# Side-chain substitutions in a minibinder against an HscB homolog

The target is a homolog of the co-chaperone HscB from Microbulbifer, possibly a single domain of it. Its site centers on a helix bearing leucine and methionine side chains, with a polar loop at one end and charged residues toward the other.

Target sequence: MPLNQNYFEIFGLTPEFDIDRAALAERYRELQREFHPDKYAAKSEREQRLAMQYAAKINEAHTTLRDPVARAAYLLRLSGVEVSPEQTTSDAEFLMQQMVLRERLEEVRDAAEPERALDHLGDEVRGLFVAEQKHFAGYLTAGDLEAAKNSLFKLQFLAKLQRQVEDLEEDLLD

Starting minibinder, 74 residues: MSPRDALLQRLYEIAEELGDEELAELVREAQKIGIDDDEKEFNARQIIAIYDEGKGTPEEVKDLIRRFIKLYYQ

Folding the sequences together gives this model.
Amino acid sequence: MPLNQNYFEIFGLTPEFDIDRAALAERYRELQREFHPDKYAAKSEREQRLAMQYAAKINEAHTTLRDPVARAAYLLRLSGVEVSPEQTTSDAEFLMQQMVLRERLEEVRDAAEPERALDHLGDEVRGLFVAEQKHFAGYLTAGDLEAAKNSLFKLQFLAKLQRQVEDLEEDLLD
Amino acid sequence: MSPRDALLQRLYEIAEELGDEELAELVREAQKIGIDDDEKEFNARQIIAIYDEGKGTPEEVKDLIRRFIKLYYQ
């Protein structure tokens, strides 16, 4: 297996945002069995190092492609776009929406019905996340890399907020 | 002046440039506390970029600053 394959090539997938997740999972299991350390115990030290290198790359590629946000960032890197932590958004409407959503999360514990308020917030965040994935895929297909980059910022925020909603759901059950 | 302190100073200046003295005073009060995490720093940088690039109306920029203050300092 060549060490210079991109992550999609490792799994025999087309480099696009919408992937066959079942195919990814199946191919990953096949590769894990092929490059399992047990298969190389009797091989030379060089062969063992190469197999460990491949196994590490397979795991990195799988971790990246299984997560829609990491997959989106990777696709932009393949297109020659770097996303910096210092990159700014030019979307005033989204920045306002993000702060409003953050405020609603902070207010959940003080709501008359906290679990219901959190359910409503979680449903909205999940819907926004799904919609933004579609926007990203469309921008990438159209070659609008600037819009795709802005969409990635939105995906990163929505994924983080979704995690915070899930964490608060766990706290409310306790 | 630290880079984080400079961000709050810039937000203060923007509020003054937009003629909102009440908002400018709220930002001055936030300057006494400062920016103490990456999320605050990121959001401050985004607001400044929107203003500097002319990509928000004066009302949108003031609303962004006001909400930033409310979320993090009130």

At the start, binder Ile50 and Leu64, on helices 3 and 4, cover target Ala92 and Leu95, while binder Glu39 and Arg67 form salt bridges with target Arg102 and Glu103, respectively. All structures and binding outcomes are computed predictions, not measurements. Each variant is built on and compared with the template, the best design so far.

## 1. Positions 47 and 71

With threonine in place of Ile47 and phenylalanine in place of Leu71, predicted affinity appears far lower than the template's. Binder Leu71 originally rests against target Met99, Arg102 and Glu103, and binder Ile47 grazes target Leu95. The variant cannot be placed reliably on the target, so the cause is unresolved.

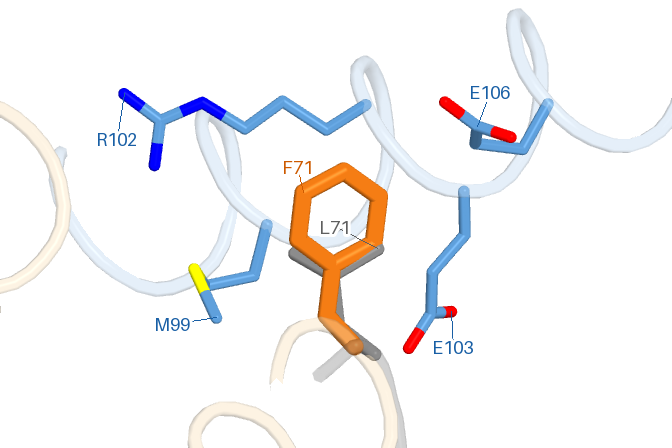
Phenylalanine (orange) in place of binder Leu71 (gray), with target Met99, Arg102, Glu103 and Glu106 (blue). Only one of the repeated predictions is pictured each time, with dashes for its possible hydrogen bonds; the discussion ignores those that don't recur across predictions.

## 2. Positions 39, 46 and 49

For alanine in place of Glu39, asparagine in place of Gln46 and glutamate in place of Ala49, computed binding is weaker. In the template, Gln46 hydrogen-bonds to the target loop's backbone and Ala49 lies against target Thr88. No dependable model of the new complex emerges, though alanine cannot keep the salt bridge to target Arg102.

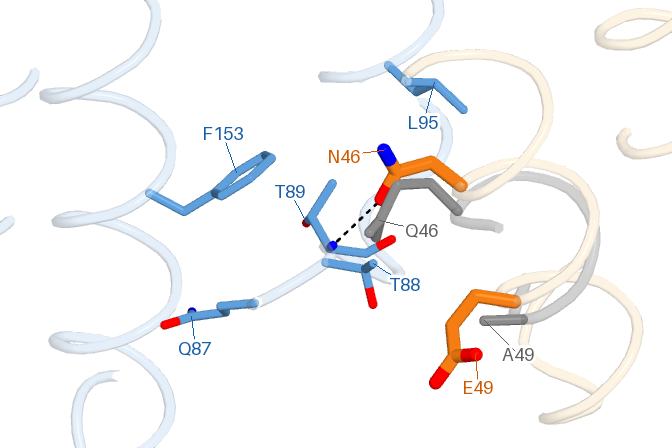
Asparagine and glutamate in place of binder Gln46 and Ala49, with target Gln87, Thr88, Thr89 and Leu95.

## 3. Positions 53, 67 and 71

Here glutamine in place of Glu53, isoleucine in place of Arg67 and aspartate in place of Leu71 lower predicted binding sharply. Binder Arg67 and Leu71 both originally meet target Met99 and Glu103. The new arrangement is uncertain, but aspartate plausibly suits neither a nonpolar neighbor nor an acidic one.

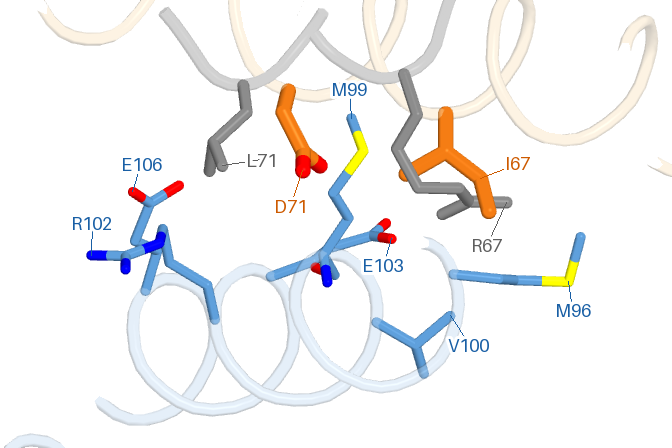
Isoleucine and aspartate in place of binder Arg67 and Leu71, with target Met96, Met99, Arg102 and Glu103.

## 4. Positions 64 and 67

Predicted affinity for the variant with serine in place of Leu64 and proline in place of Arg67 drops steeply. Binder Leu64 originally covers target Ala92, Leu95, Met96 and Met99. Serine probably covers this patch poorly, and proline may distort helix 4, but no trustworthy structure supports either explanation.

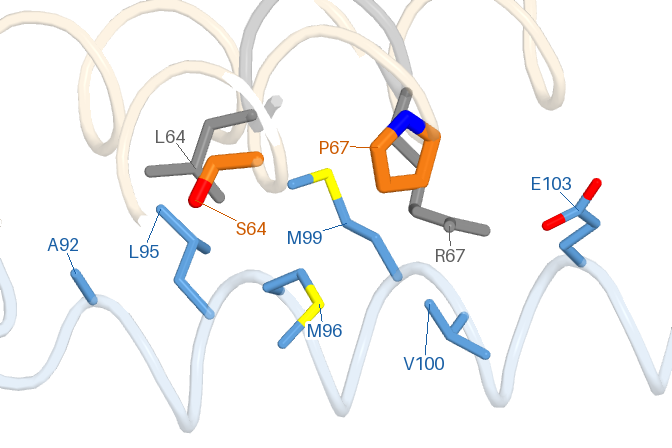
Serine and proline in place of binder Leu64 and Arg67, with target Leu95, Met96, Met99 and Glu103.

## 5. Positions 55 and 63

With glutamine in place of Lys55 and tyrosine in place of Asp63, modeled affinity seems lower than the template's. Glutamine keeps lysine's contact with target Ser90. Tyrosine settles onto target Met96, while binder Arg67 leaves target Met96 and Val100, so the new packing may simply displace the old.

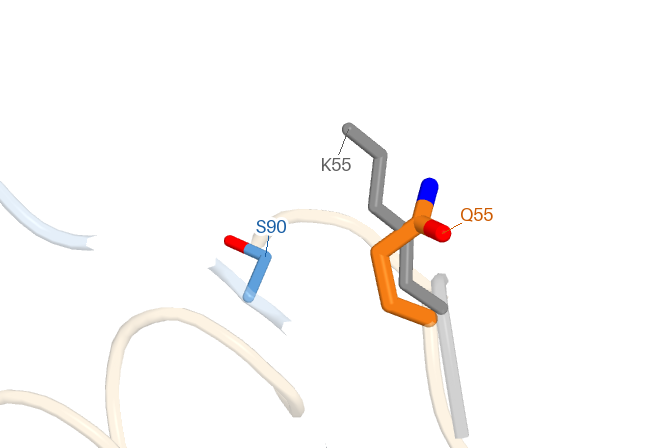
Glutamine in place of binder Lys55, with target Ser90.

## 6. Positions 42 and 64

For glutamine in place of Phe42 and methionine in place of Leu64, computed binding is much tighter, and this variant becomes the template. Binder position 42 only skims the target before and after, and methionine retains leucine's contacts except target Met99. Binder Glu39 gains a salt bridge to target Lys160, and binder Gln46 trades its loop hydrogen bonds for one to target Gln98. The benefit may be indirect, and neither substitution can be credited alone.

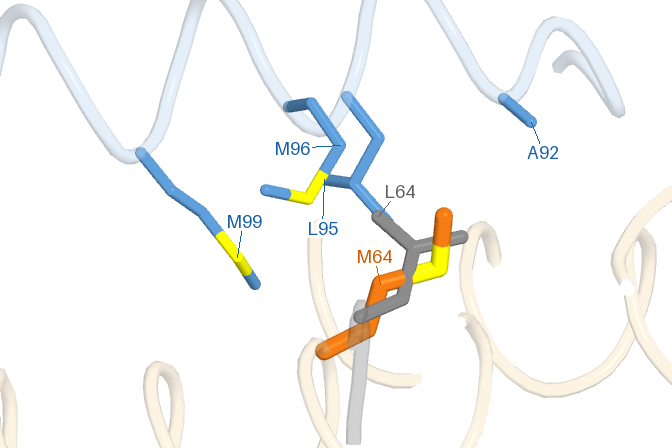
Methionine in place of binder Leu64, with target Ala92, Leu95, Met96 and Met99.

## 7. Positions 40, 43 and 64

Here glutamine in place of Lys40, phenylalanine in place of Asn43 and leucine in place of Met64 raise predicted binding, and all three carry forward. Where asparagine only brushes the surface, phenylalanine lies against target Leu95, Gln98, Met99, Arg102 and Phe157. Burying a ring among these largely nonpolar groups is a plausible source of the gain, though it is not tested alone. Binder Leu64 also regains target Met99, while position 40 makes no lasting contact.

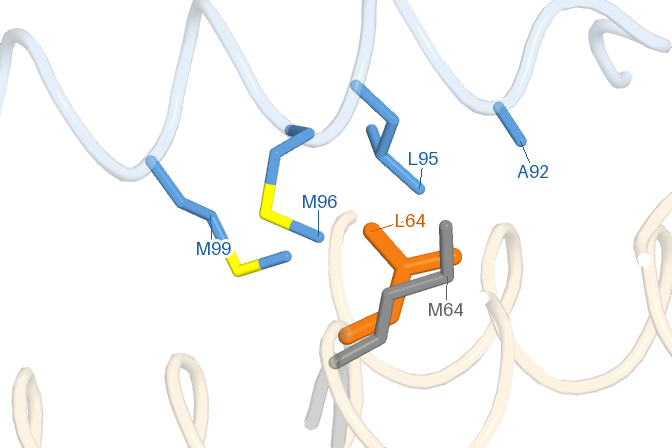
Leucine in place of binder Met64, with target Ala92, Leu95, Met96 and Met99.

## 8. Positions 49, 55 and 71

Predicted affinity with threonine in place of Ala49, histidine in place of Lys55 and arginine in place of Leu71 falls greatly. Arginine exchanges leucine's packing against target Arg102 and Glu103 for a salt bridge to target Glu106, which also ends up near the like-charged binder Glu39. Threonine and histidine hardly meet the target loop, and binder Phe43 loses target Gln98 and Phe157. The new charge pair apparently cannot offset these changes.

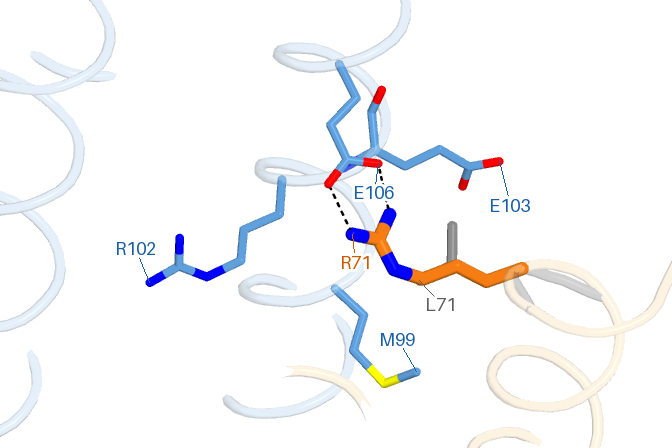
Arginine in place of binder Leu71, with the old binder overlaid on the new pose beside target Met99, Arg102, Glu103 and Glu106.

## 9. Positions 39, 43 and 46

With aspartate in place of Glu39, valine in place of Phe43 and arginine in place of Gln46, expected affinity is far below the template's. Aspartate pairs with target Lys160 instead of Arg102, and arginine hydrogen-bonds to target Gln98 instead of the loop backbone. Valine keeps only target Leu95 and Met99, suggesting that it is too small to replace the ring.

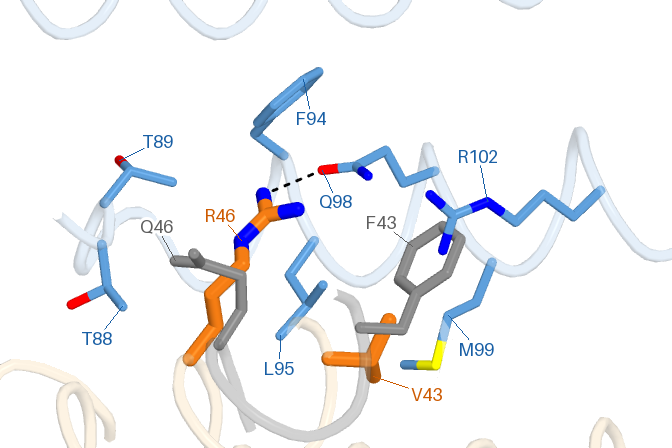
Valine and arginine in place of binder Phe43 and Gln46, with target Thr88, Leu95, Gln98 and Met99.

## 10. Positions 53 and 55

For glutamine in place of Glu53 and serine in place of Lys55, computed binding is much weaker. Local contacts do not explain this: binder position 53 stays marginal, and serine keeps lysine's contact with target Ser90 while adding a hydrogen bond to its backbone. Distant losses may matter, as binder Phe43 leaves target Arg102 and Phe157, and binder Glu39 loses a hydrogen bond to target Gln164.

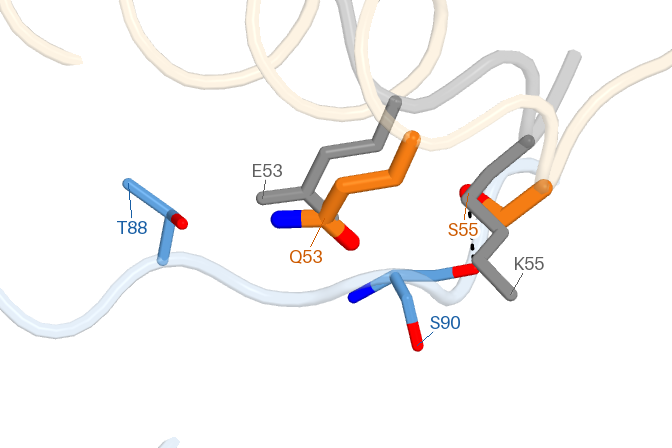
Glutamine and serine in place of binder Glu53 and Lys55, with target Thr88 and Ser90.

## 11. Positions 36 and 46

Here glutamate in place of Asp36 and alanine in place of Gln46 strengthen predicted binding, giving a new template. Binder position 36 has no stable target contact either way. Alanine gives up glutamine's loop hydrogen bonds and touches only target Leu95, but binder Gln42, Arg45 and Ile47 now reach target Phe157, Glu86 and Met99, respectively. A small, helix-favoring residue may let helix 3 seat more closely, although its effect is not isolated.

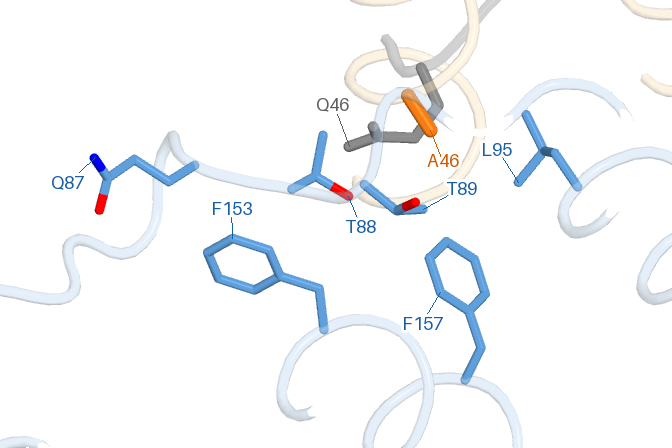
Alanine in place of binder Gln46, with target Gln87, Thr88, Thr89, Leu95 and Phe157.

## 12. Positions 39 and 67

Predicted affinity with aspartate in place of Glu39 and serine in place of Arg67 stays about the same, and the template is retained. Aspartate preserves the salt bridge to target Arg102 and the hydrogen bond to target Gln164. Serine still touches target Met96 but lacks arginine's salt bridge to target Glu103, which therefore seems dispensable here.

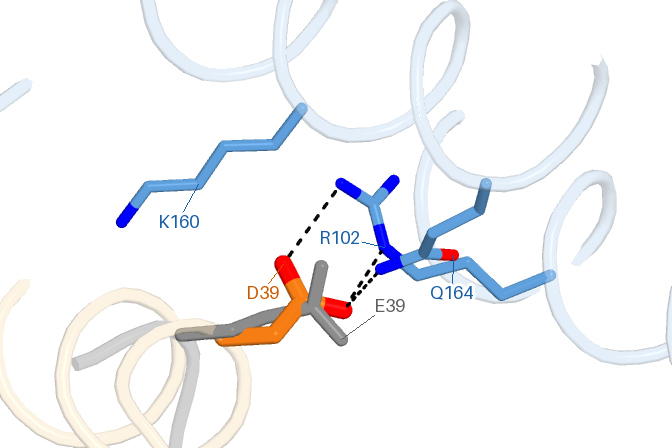
Aspartate in place of binder Glu39, with target Arg102, Lys160 and Gln164.

## 13. Positions 43 and 67

With asparagine in place of Phe43 and glutamine in place of Arg67, modeled affinity appears far lower than the template's. Asparagine loses the ring's contacts with target Gln98, Arg102 and Phe157. Glutamine hydrogen-bonds to target Glu103, and binder Lys70 takes over the salt bridge. Since binder position 67 seems to tolerate serine, the missing ring is the likelier cause.

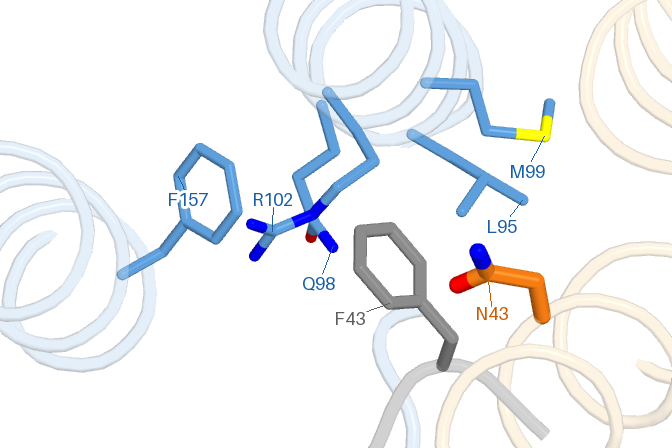
Asparagine in place of binder Phe43, with target Leu95, Gln98, Met99, Arg102 and Phe157.

## 14. Positions 39, 46 and 60

For histidine in place of Glu39, aspartate in place of Ala46 and valine in place of Glu60, computed binding is far weaker. Histidine forfeits the salt bridge to target Arg102, while binder position 60 remains peripheral. Aspartate hydrogen-bonds to the backbone of target Thr89 but puts a charge against target Leu95, and binder Gln42 and Phe43 both lose target Phe157. The altered charges and lost packing may each contribute.

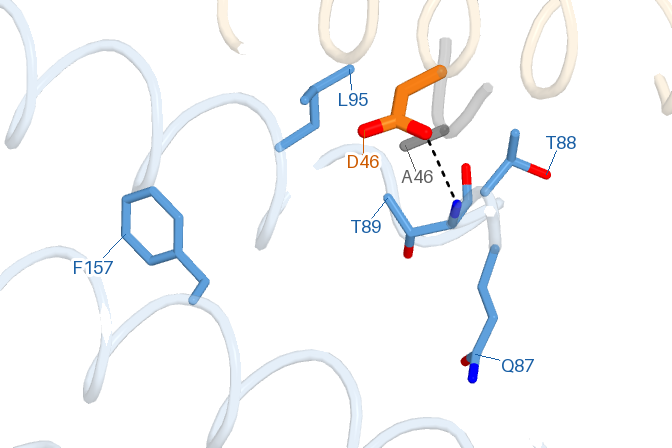
Aspartate in place of binder Ala46, with target Thr88, Thr89, Leu95 and Phe157.

## 15. Positions 64 and 72

Here alanine in place of Leu64 and phenylalanine in place of Tyr72 lower predicted binding. Leucine covers target Leu95, Met96 and Met99, whereas alanine scarcely reaches the methionines. Binder position 72 loses only a glancing contact with target Arg102, so reduced nonpolar burial at 64 is the more probable explanation.

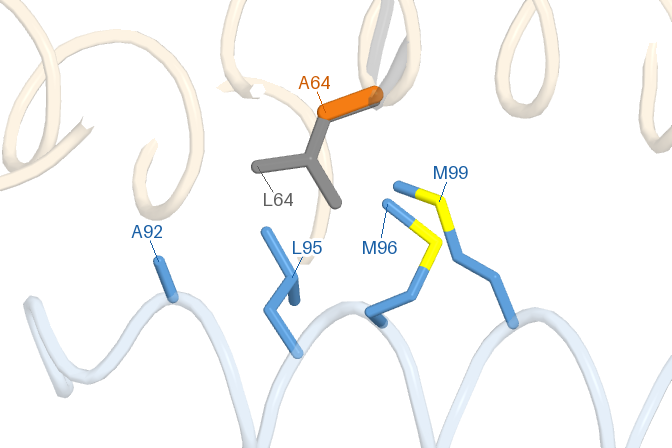
Alanine in place of binder Leu64, with target Ala92, Leu95, Met96 and Met99.

## Overall design and target preferences

Variant 11 is the best design, with predicted binding far stronger than at the start. It carries glutamate in place of Asp36, glutamine in place of both Lys40 and Phe42, phenylalanine in place of Asn43 and alanine in place of Gln46.

Final sequence: MSPRDALLQRLYEIAEELGDEELAELVREAQKIGIEDDEQEQFARAIIAIYDEGKGTPEEVKDLIRRFIKLYYQ

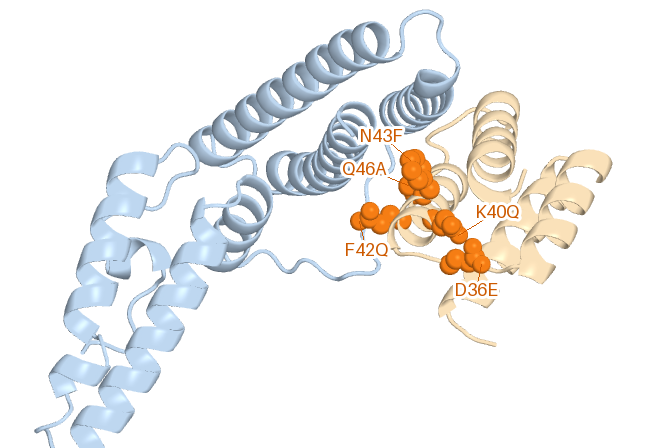
The final complex, with the target pale blue, the binder pale orange and side chains that differ from the start as orange spheres.

Because every variant combines substitutions, preferences at single positions are inferred. The predictions favor nonpolar coverage of target Leu95, Met96 and Met99, supplied by an aromatic ring at binder position 43 that also reaches target Phe157, leucine or methionine at binder position 64, and binder Ile47 and Ile50. Around this core they favor a small residue at binder position 46, an acid at 39 paired with target Arg102, and leucine at 71 against target Arg102 and Glu103. The salt bridge from binder position 67 appears optional.

On the binder, the predictions disfavor small or polar residues at 43 and 64, charges at 46 and 71, and proline within helix 4. Every variant replacing binder Lys55 also fares worse. Added hydrogen bonds or salt bridges are not expected to compensate for lost packing around binder Phe43.